The starting design is an antibody Fv, made of a VH and a VL chain, modelled against a largely helical patch of a Bro-N domain-containing protein from Gilliamella.

Target sequence: MSNQLMFHSTVVQPVKRNNQIWITSTELSKLLQYADSKSVTKIYSRNKDEFTDKMTMVVKLTTNGINNSLRKKSVRIFSLRGAHLIAMFASTNVAKEVRKWLLDLADKEAGHSQTRKDMIEVNRTNLICLVHHMLWLNDFYIDNRLYDVFKMLGSNFGVRLHDHFGDGAFVASMFKQQLEKKQLRQV

Starting design: VH: QVQLKESGPGLVAPSQSLSITCTVSGFSLTSYFIHWVRQPPGKGLEWLGVINIASLTLYNSALMSRVSISKDNSKSQVFLKMKSLQTDDTAMYYCARKDYYGYHFLTGIDYWGQGTSVTVSS VL: QAVVTQESALTTSPGETVTLTCRSSTGAVTPGLYANWVQEKPDHLFTGLIGGNNDLSPGVPARFSGSLIGDKAALTITGAQTEDEAIYFCALRIADSLVFGGGTKLTVL

This is the structural model for those sequences.
């Protein structure tokens, strides 16, 4: 997994602070396609009253200096929210796309692993088939009193199966409702 | 002591949304399902839906476009949300626990909350 | 829409055995309808009595029992007591929904 970000063909090296992604003013100028690397700093200075300390800060970063020497420089960084606000003031042709990209990136960082990681695509017909059979098996088990039959045989299979059929039927019923909602919306 | 307590807005204008909170104690939402049921004045009971231990939900098919159930296990709270209210949504609203030993999710409701009254009136 | 039907009212006396019934408009009440019985006492005090057709809820007096009789679910109170005066609802699983009956008002005189 690269710690680099890419927008169109522009590669951005983010700064991680406080478990958040930050972008330097120079990198943000590059994203917005300004010729002057100080253009974002100028936008910030003109609109300083709209920024909070959660949107921007000055930090010392180690950078390559002359002849590959390592130097610490004070640079202004912007959170994803702060970078978005800069892009709202920007006058370049790509500003709208940069704003969208920053919002998509913020959404990914805020809820990425919990909601989207658990989703897969499934064939609708196959899911309908599974739901039908699971509900049928649960109904067959109960309507034919198989719990009582296993109990009369001295077996614990009835107890073991009862929870599995119950939990499976719940999930099947939930999918049945989702399939019905989606069909109604498509009409 | 197993307890459930509903808290709602009391009065809601037509076309608005309803939010009711069920706060539980004496058991964990990670181990029990919660049902929502309502009773219109002078009428019988109507089942609204159920949420399981994994936060999956099943709803009354007649109401499923308008009803949403969610929960926060760490706060011991279950939430009922209902949109597009009309005057016939006036009712007592209850949350109730599914009996731990019942094997099907639509049976074994044992402990009920005291209910909260919701009136939909302009 | 499925309808669950109960007697509107029944009267009994202390010590008597009374049976409340519950039927479905969709047909016979099979074990797969998972009959429930719920008691309502004054001031909206609801208590689950029976689940899974015949499973007595914890803390419910043993005089209450559930069964399937003919095409119906039944709640039997063996040796009714004056505190059993209440409204009794049955509920059945029909089309993946829980459907309540209209309730039976039991009077114990």
């Amino acid at each position: 997994m690269s710690n680099q970000l890419m927008f169109h063909s522009t590669v951005v090296q983010p700064v991680k602070r406080n478990n958040q992604i930050w972008i330097t003013s120079t990198e943000l100028s590059k994203l917005l396609q300004y010729a002057d690397s100080k253009s974002v700093t100028k936008i910030y200075s003109r609109n300083k009253d709209e920024f909070t300390d959660k949107m921007t800060m000055v930090v010392k970063l180690t950078t390559n200096g002359i002849n590959n020497s390592l130097r610490k420089k004070s640079v202004r960084i912007f959170s994803l929210r702060g970078a978005h606000l800069i892009a709202m003031f920007a006058s370049t042709n790509v500003a709208k796309e940069v704003r969208k990209w920053l919002l998509d990136l913020a959404d990914k960082e805020a809820g990425h692993s919990q909601t989207r990681k658990d989703m897969i695509e499934v064939n609708r017909t196959n899911l309908i088939c599974l739901v039908h059979h699971m509900l049928w098996l649960n109904d067959f088990y109960i309507d034919n009193r198989l719990y009582d039959v296993f109990k009369m045989l001295g077996s614990n299979f009835g107890v073991r199966l009862h929870d599995h059929f119950g939990d499976g039927a719940f999930v099947a019923s939930m999918f049945k409702q989702q399939l019905e909602k989606k069909q109604l919306r498509q009409v | 002591q197993v307890q459930l307590k509903e808290s709602g807005p009391g009065l809601v204008a037509p076309s608005q949304s309803l939010s009711i909170t069920c706060t539980v104690s004496g058991f964990s939402l990670t181990s029990y399902f919660i049902h929502w049921v309502r009773q219109p004045p002078g009428k019988g009971l109507e089942w609204l839906g159920v949420i399981n231990i994994a936060s999956l939900t099943l709803y009354n098919s007649a109401l499923m476009s308008r009803v949403s159930i969610s929960k926060d296990n760490s706060k011991s709270q279950v939430f009922l949300k209902m949109k597009s209210l009309q005057t016939d949504d006036t009712a007592m609203y209850y949350c109730a626990r599914k009996d731990y030993y019942g094997y099907h999710f639509l049976t074994g409701i044992d402990y009920w909350g005291q209910g909260t009254s919701v009136t939909v009136s302009s | 829409q499925a309808v669950v039907t109960q007697e509107s009212a029944l009267t009994t006396s202390p010590g008597e055995t009374v049976t409340l019934t519950c039927r479905s408009s969709t047909g016979a009440v099979t074990p797969g309808l998972y009959a429930n019985w719920v008691q309502e006492k004054p001031d909206h005090l609801f208590t689950g009595l029976i689940g899974g057709n015949n499973d007595l809820s914890p803390g419910v007096p043993a005089r209450f029992s559930g069964s399937l009789i003919g095409d119906k679910a039944a709640l039997t109170i063996t040796g009714a007591q004056t505190e059993d005066e209440a409204i009794y609802f049955c509920a059945l699983r029909i089309a993946d929904s829980l459907v309540f009956g209209g309730g039976t008002k039991l009077t114990v005189l």

Numbering runs sequentially along each chain. Binder residues carry the prefix VH or VL, and all others belong to the target.

VH F33, VH V50, VH N52, VH L56, VH L58 and VH F105 gather around F170, with the leucines also covering M174. VH Y103 rests against H162. The first VL loop, CDR-L1, lies over I142 and hydrogen-bonds to D143, while VL R93 and VL D96 form salt bridges with D139 and K176, respectively.

Every structure and outcome here is computed, with effects judged by comparing predicted interfaces rather than by experiment. Each candidate is built from and compared with the best so far, called the working design.

## Histidine in CDR-H1

What does VH F33→H do? It is predicted to weaken binding and is dropped. The phenylalanine lies against F170, whereas the histidine candidate cannot be placed reliably on the target. The smaller, more polar ring may give up nonpolar contact without supplying anything in exchange.

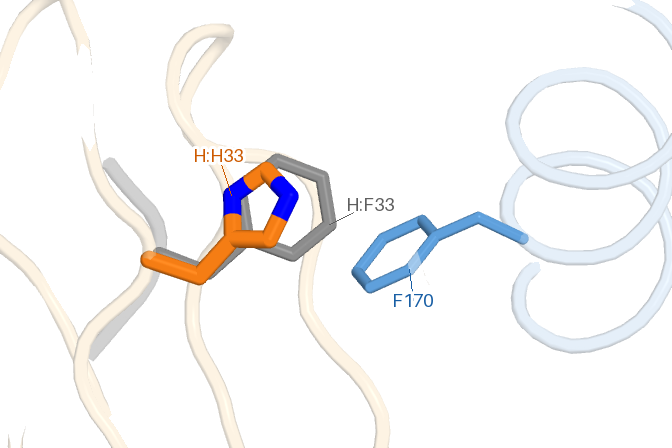
VH F33→H beside F170, overlaid on the earlier pose, with the old side chain gray, the new one orange and target residues blue. These views use one predicted model apiece and draw its polar contacts as dashes; the text goes by what most predictions agree on, which may be fewer bonds.

## Glycine and serine

How does VH Y100→G fare together with VL G32→S? The pair is predicted to strengthen binding and enters the working design. Neither residue at VH 100, in CDR-H3, holds a steady target contact. VL S32 keeps the glycine's backbone hydrogen bond to D143, adds another to that residue, and touches D139 and I142. VL Y34 also gains a hydrogen bond to N138. A small hydroxyl suits a neighbouring carboxylate, but the credit cannot be divided between the mutations.

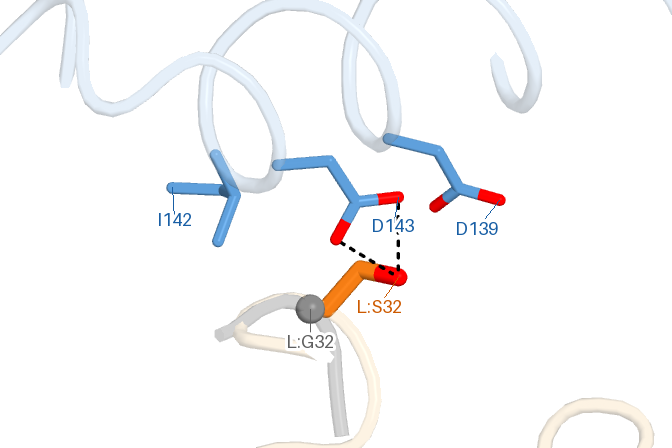
VL G32→S with D139, I142 and D143.

## A longer acid in CDR-L3

Does VL D96→E matter? It is predicted to be harmless but no help, so aspartate stays. Both acids touch and hydrogen-bond to S173. The longer glutamate reaches L135 but loses the salt bridge with K176, and those changes may roughly cancel.

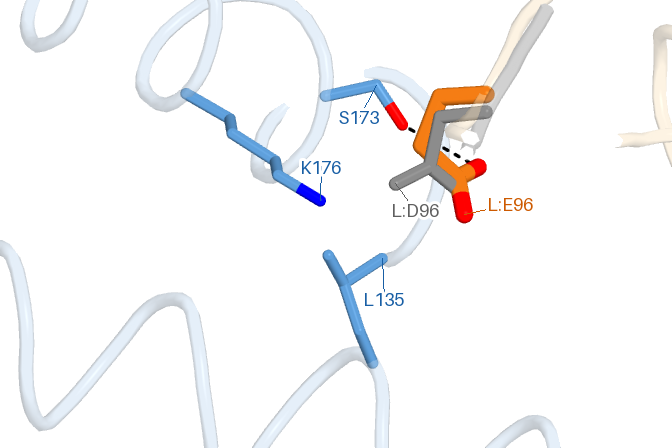
VL D96→E with L135, S173 and K176.

## CDR-H2 and CDR-L1 together

What comes of VH T57→I, VH L58→G and VL P31→L? They are predicted to weaken binding greatly and are discarded. In the working design, VH T57 only grazes the target, VH L58 covers F170, S173 and Q177, and VL P31 sits against I142 and D143. The candidate has no dependable placement. Removing the VH L58 side chain could leave a hollow beside F170, though any of these mutations might contribute.

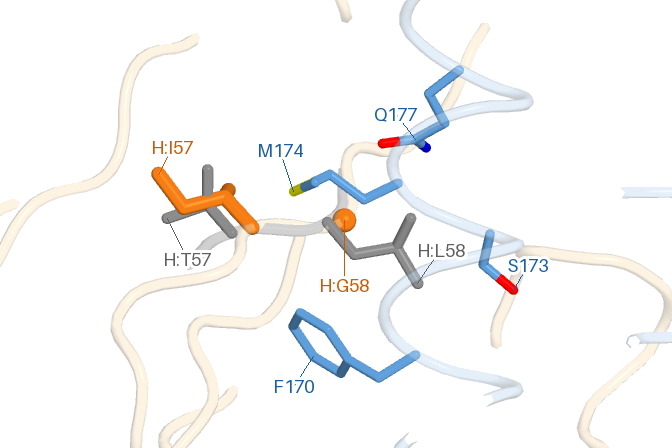
VH L58→G and VH T57→I with F170, S173, M174 and Q177, overlaid on the earlier pose.

## Across the VH loops

And VH F33→P with VH V50→Y and VH Y103→M? The prediction is that this set is very harmful, and it is left behind. VH F33 and VH V50 both meet F170, while VH Y103 meets I142 and H162. The model finds no convincing arrangement for the candidate. Proline restricts the backbone and tyrosine needs far more room than valine, so the pocket around F170 may be distorted, but no single cause is isolated.

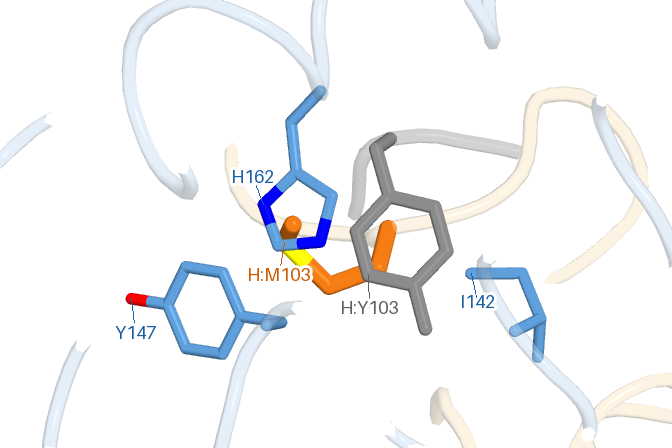
VH Y103→M with I142, Y147 and H162, overlaid on the earlier pose.

## Branched side chains and an acid

What follows from VH L58→I, VH Y103→D and VL S32→T? Binding is predicted to weaken, so none is kept. The original residues contact F170, H162 and D143, respectively, among others, and the candidate's position is too uncertain to show what replaces this. Isoleucine and threonine branch close to the backbone and may fit poorly, while aspartate could be repelled by D163 and D167.

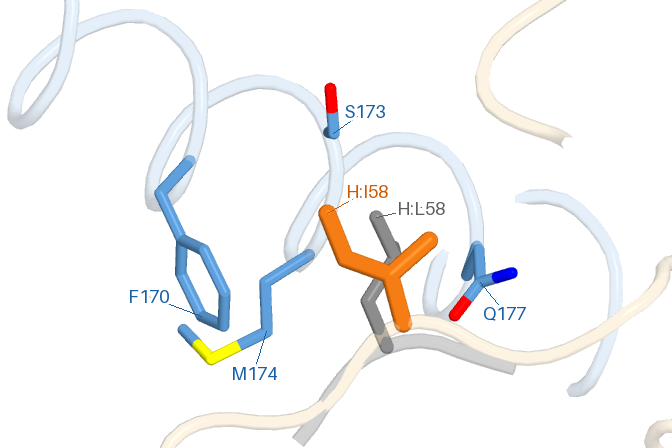
VH L58→I with F170, S173, M174 and Q177, overlaid on the earlier pose.

## Glycine in CDR-H3

What happens with VH Y103→G alone? This is predicted to be helpful, and it joins the working design. The tyrosine leans on I142 and H162, whereas glycine merely brushes D163, G166 and D167. Lost contacts do not explain a gain. Perhaps the loop settles more comfortably against the helix with less bulk and more backbone freedom.

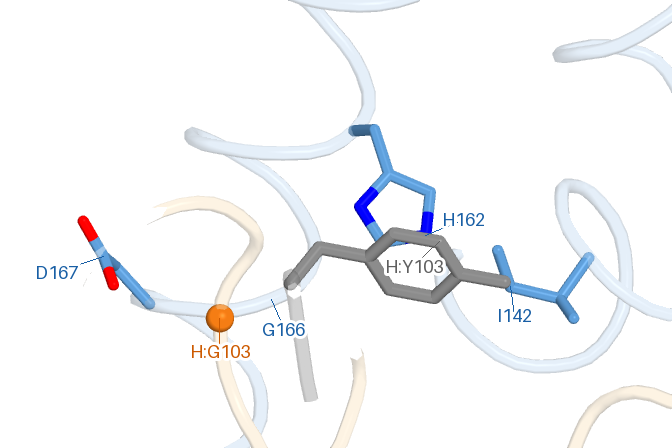
VH Y103→G with I142, H162, G166 and D167.

## A hydroxyl in CDR-L3

Does VL A95→S make a difference? Predicted binding is about unchanged, and alanine remains. Neither side chain contacts the target consistently, so the added hydroxyl appears to have no partner in this candidate.

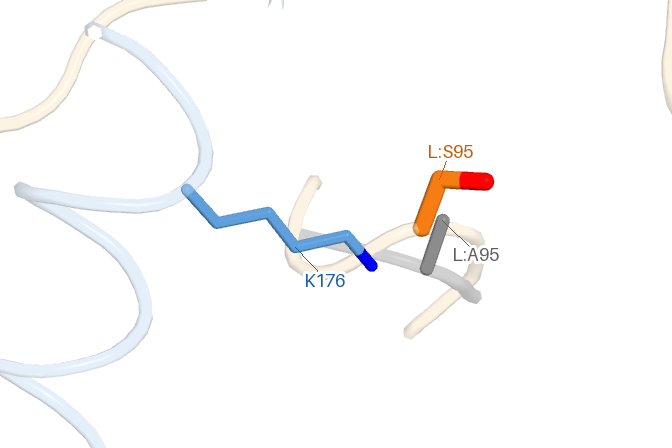
VL A95→S with K176.

## Glutamine, isoleucine and tyrosine

How do VH L106→Q, VL P31→I and VL D96→Y perform? Together they are predicted to be harmful and are set aside. In CDR-H3, the glutamine hydrogen-bonds to H162 where leucine had no steady contact. VL I31 stays on I142 but exchanges D143 for R145. VL Y96 touches L135 and S173 and gives up the K176 salt bridge. That loss may contribute, although glutamate lost the same bridge without a net cost.

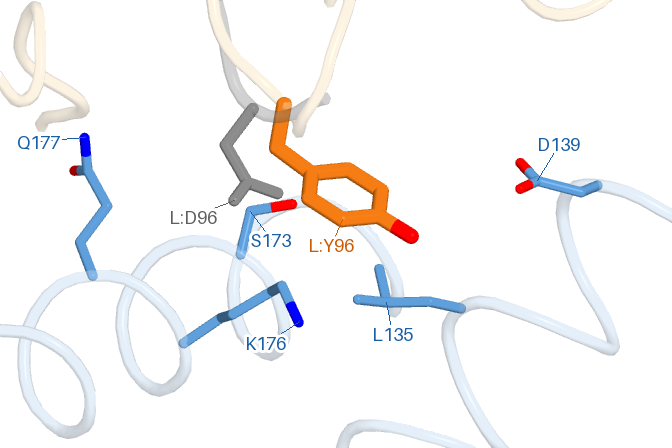
VL D96→Y with L135, D139, S173, K176 and Q177.

## Amides and a ring in VH

What about VH L58→N, VH G103→Y and VH L106→Q? This combination is predicted to weaken binding, leaving the working design as it is. Asparagine hydrogen-bonds to the M174 backbone but loses leucine's nonpolar contact with F170 and M174. VH Y103 now meets F170, VH Q106 touches H162, and the framework residue VH M64 leaves Q177. A polar amide may be poor cover for a greasy patch, but the candidate also reverses the helpful glycine mutation.

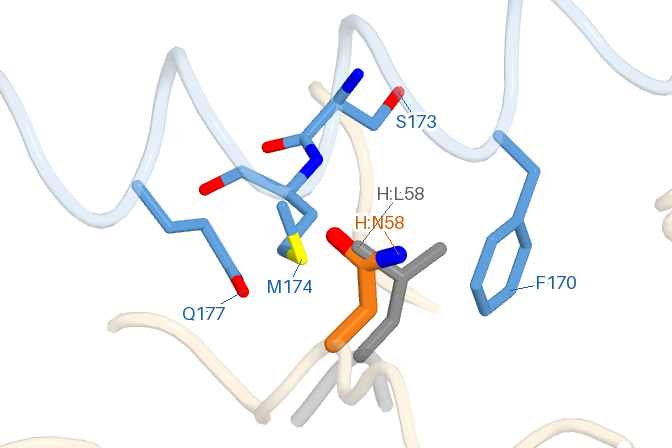
VH L58→N with F170, S173, M174 and Q177.

## Alanine in CDR-H2

What is the effect of VH N52→A? Weaker binding is predicted, so asparagine is retained. Alanine still touches F170, as asparagine does, but VH V50 loses F170 and VH L58 loses M174. This suggests that asparagine helps hold its neighbours in position, a role its own target contact would not reveal.

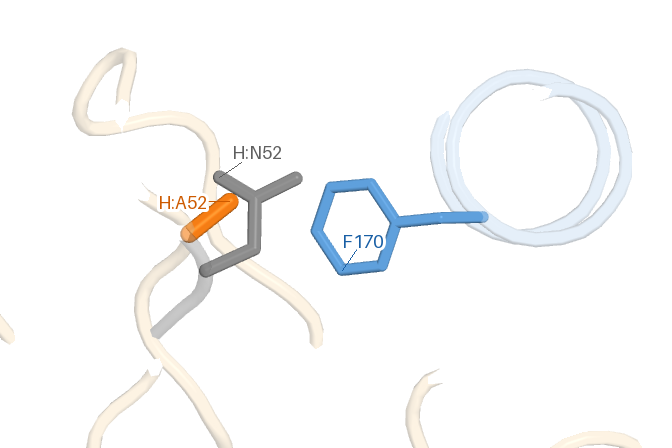
VH N52→A with F170.

## Tyrosine, lysine and serine

Where do VH H104→Y, VL T30→K and VL A95→S lead? They are predicted to strengthen binding, and all are carried forward. In CDR-H3, histidine only skims G166, whereas tyrosine lies against F170, and VH F105 gains contact with G166. In CDR-L1, lysine replaces threonine's hydrogen bond to D143 with simple contact, bringing positive charge near that acid. VL S95 still has no steady partner and was neutral alone, so the tyrosine, the lysine or both are likelier sources of the gain.

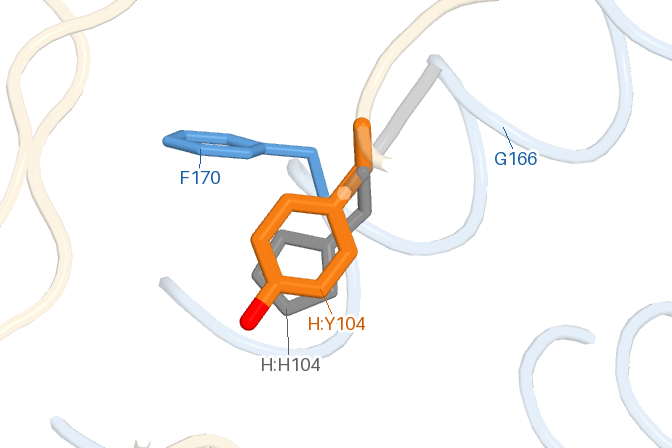
VH H104→Y with G166 and F170, the old binder overlaid on the new pose.

## An isomer in CDR-H2

Does VH L56→I change anything? The swap is predicted to be harmless, with no advantage, and leucine stays. Both side chains cover F170 and M174. Elsewhere VH Y104 gains A169, while VH L58 loses Q177 and VH F105 loses G166. The position seems to accept either shape of medium-sized hydrocarbon.

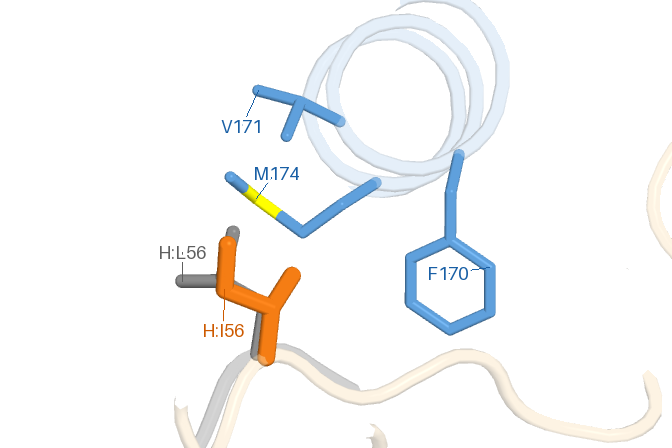
VH L56→I with F170, V171 and M174.

## Arginine in CDR-H1

How does VH F33→R turn out? It leaves predicted binding about the same and is not adopted. Arginine trades the contact with F170 for a salt bridge to D167, and VH F105 again loses G166. An aromatic ring is therefore not essential here. The long, charged side chain may earn compensation that histidine could not.

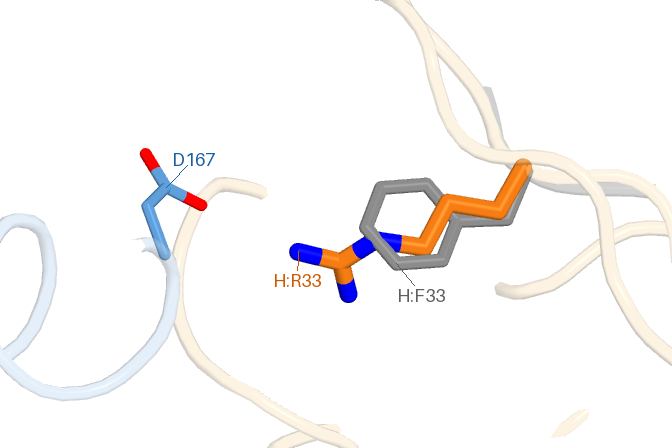
VH F33→R with D167, the old binder overlaid on the new pose.

## Two rings and an acid

What results from VH L56→Y, VH Y101→H and VL S32→E? A large weakening of binding is predicted, and the candidate is dropped. Beforehand, VH L56 covers F170 and M174, VH Y101 lightly touches V159 and D163, and VL S32 hydrogen-bonds to D143. Afterwards the model cannot settle on a placement. Glutamate between D139 and D143 could be repelled, and tyrosine could crowd CDR-H2, but these causes are not separated.

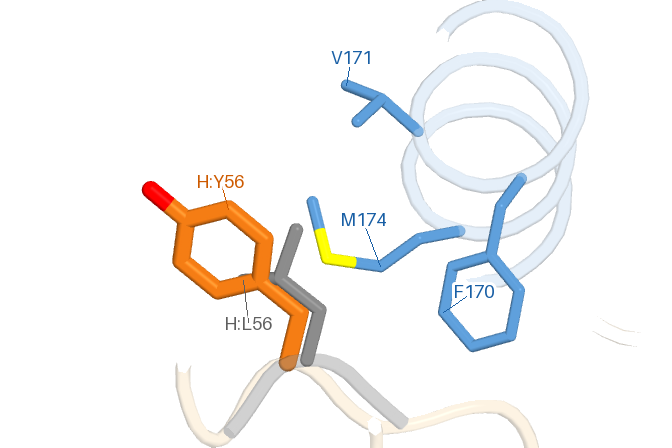
VH L56→Y with F170, V171 and M174, overlaid on the earlier pose.

## Arginine in CDR-L1

What does VL P31→R bring? It is predicted to be helpful and becomes part of the working design. Arginine preserves proline's contacts with I142 and D143, reaches R145, and hydrogen-bonds to the I142 backbone. Its own backbone, which now has the NH that proline lacks, bonds to D143. VH Y104 also gains A169 as VH F105 loses G166. The new hydrogen bonds plausibly outweigh repulsion from the positive R145.

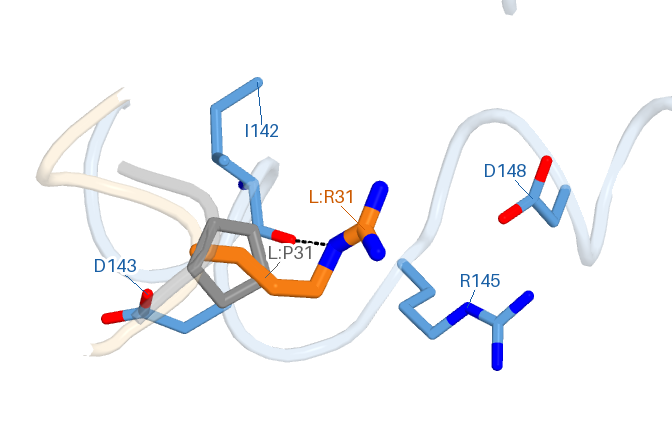
VL P31→R with I142, D143, R145 and D148.

## Proline in CDR-H3

What does VH F105→P do? It is predicted to be harmful, so phenylalanine stays. By this stage the phenylalanine has no steady target contact, while proline touches F170. The contacts thus leave the result unexplained. Proline may constrain the loop awkwardly or remove support within the antibody.

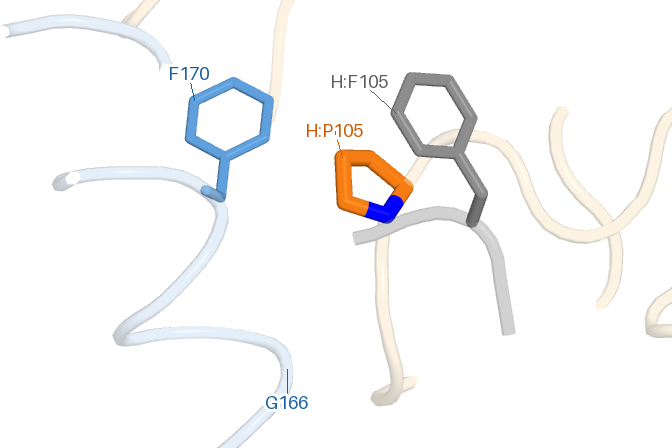
VH F105→P with G166 and F170.

## The resulting design and what the target favors

The best design overall carries VH Y100→G, VH Y103→G, VH H104→Y, VL T30→K, VL P31→R, VL G32→S and VL A95→S. It is predicted to bind far more strongly than the start, with moderate confidence in the modelled interface.

Final design: VH: QVQLKESGPGLVAPSQSLSITCTVSGFSLTSYFIHWVRQPPGKGLEWLGVINIASLTLYNSALMSRVSISKDNSKSQVFLKMKSLQTDDTAMYYCARKDGYGGYFLTGIDYWGQGTSVTVSS VL: QAVVTQESALTTSPGETVTLTCRSSTGAVKRSLYANWVQEKPDHLFTGLIGGNNDLSPGVPARFSGSLIGDKAALTITGAQTEDEAIYFCALRISDSLVFGGGTKLTVL

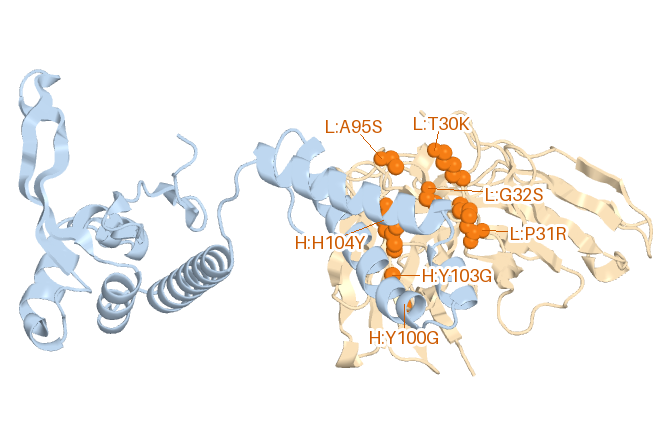
The whole final complex, with the target pale blue, the binder pale orange and side chains that differ from the start as orange spheres.

The predictions favor a largely nonpolar pocket around F170 and M174. It is formed by VH F33, VH V50, leucine or isoleucine at VH 56, and VH L58, apparently supported by VH N52. VH Y104 adds a ring over G166, A169 and F170 and a hydrogen bond to S173. Glycine is preferred to tyrosine beside it at VH 103, and arginine can stand in at VH 33 by reaching D167.

Around D139, I142 and D143, the predictions favor hydrogen-bond donors and positive charge: VL R31, a small VL S32, VL Y34 and VL R93, with VL K30 less certain. Near S173 and K176, either acid serves at VL 96.

They disfavor histidine at VH 33, alanine at VH 52 and proline at VH 105. On weaker evidence from combined mutations, they also argue against replacing VH L58, crowding the F170 pocket with tyrosine at VH 50 or VH 56, and placing acids at VL 32 or VH 103, close to the target's own negative charges.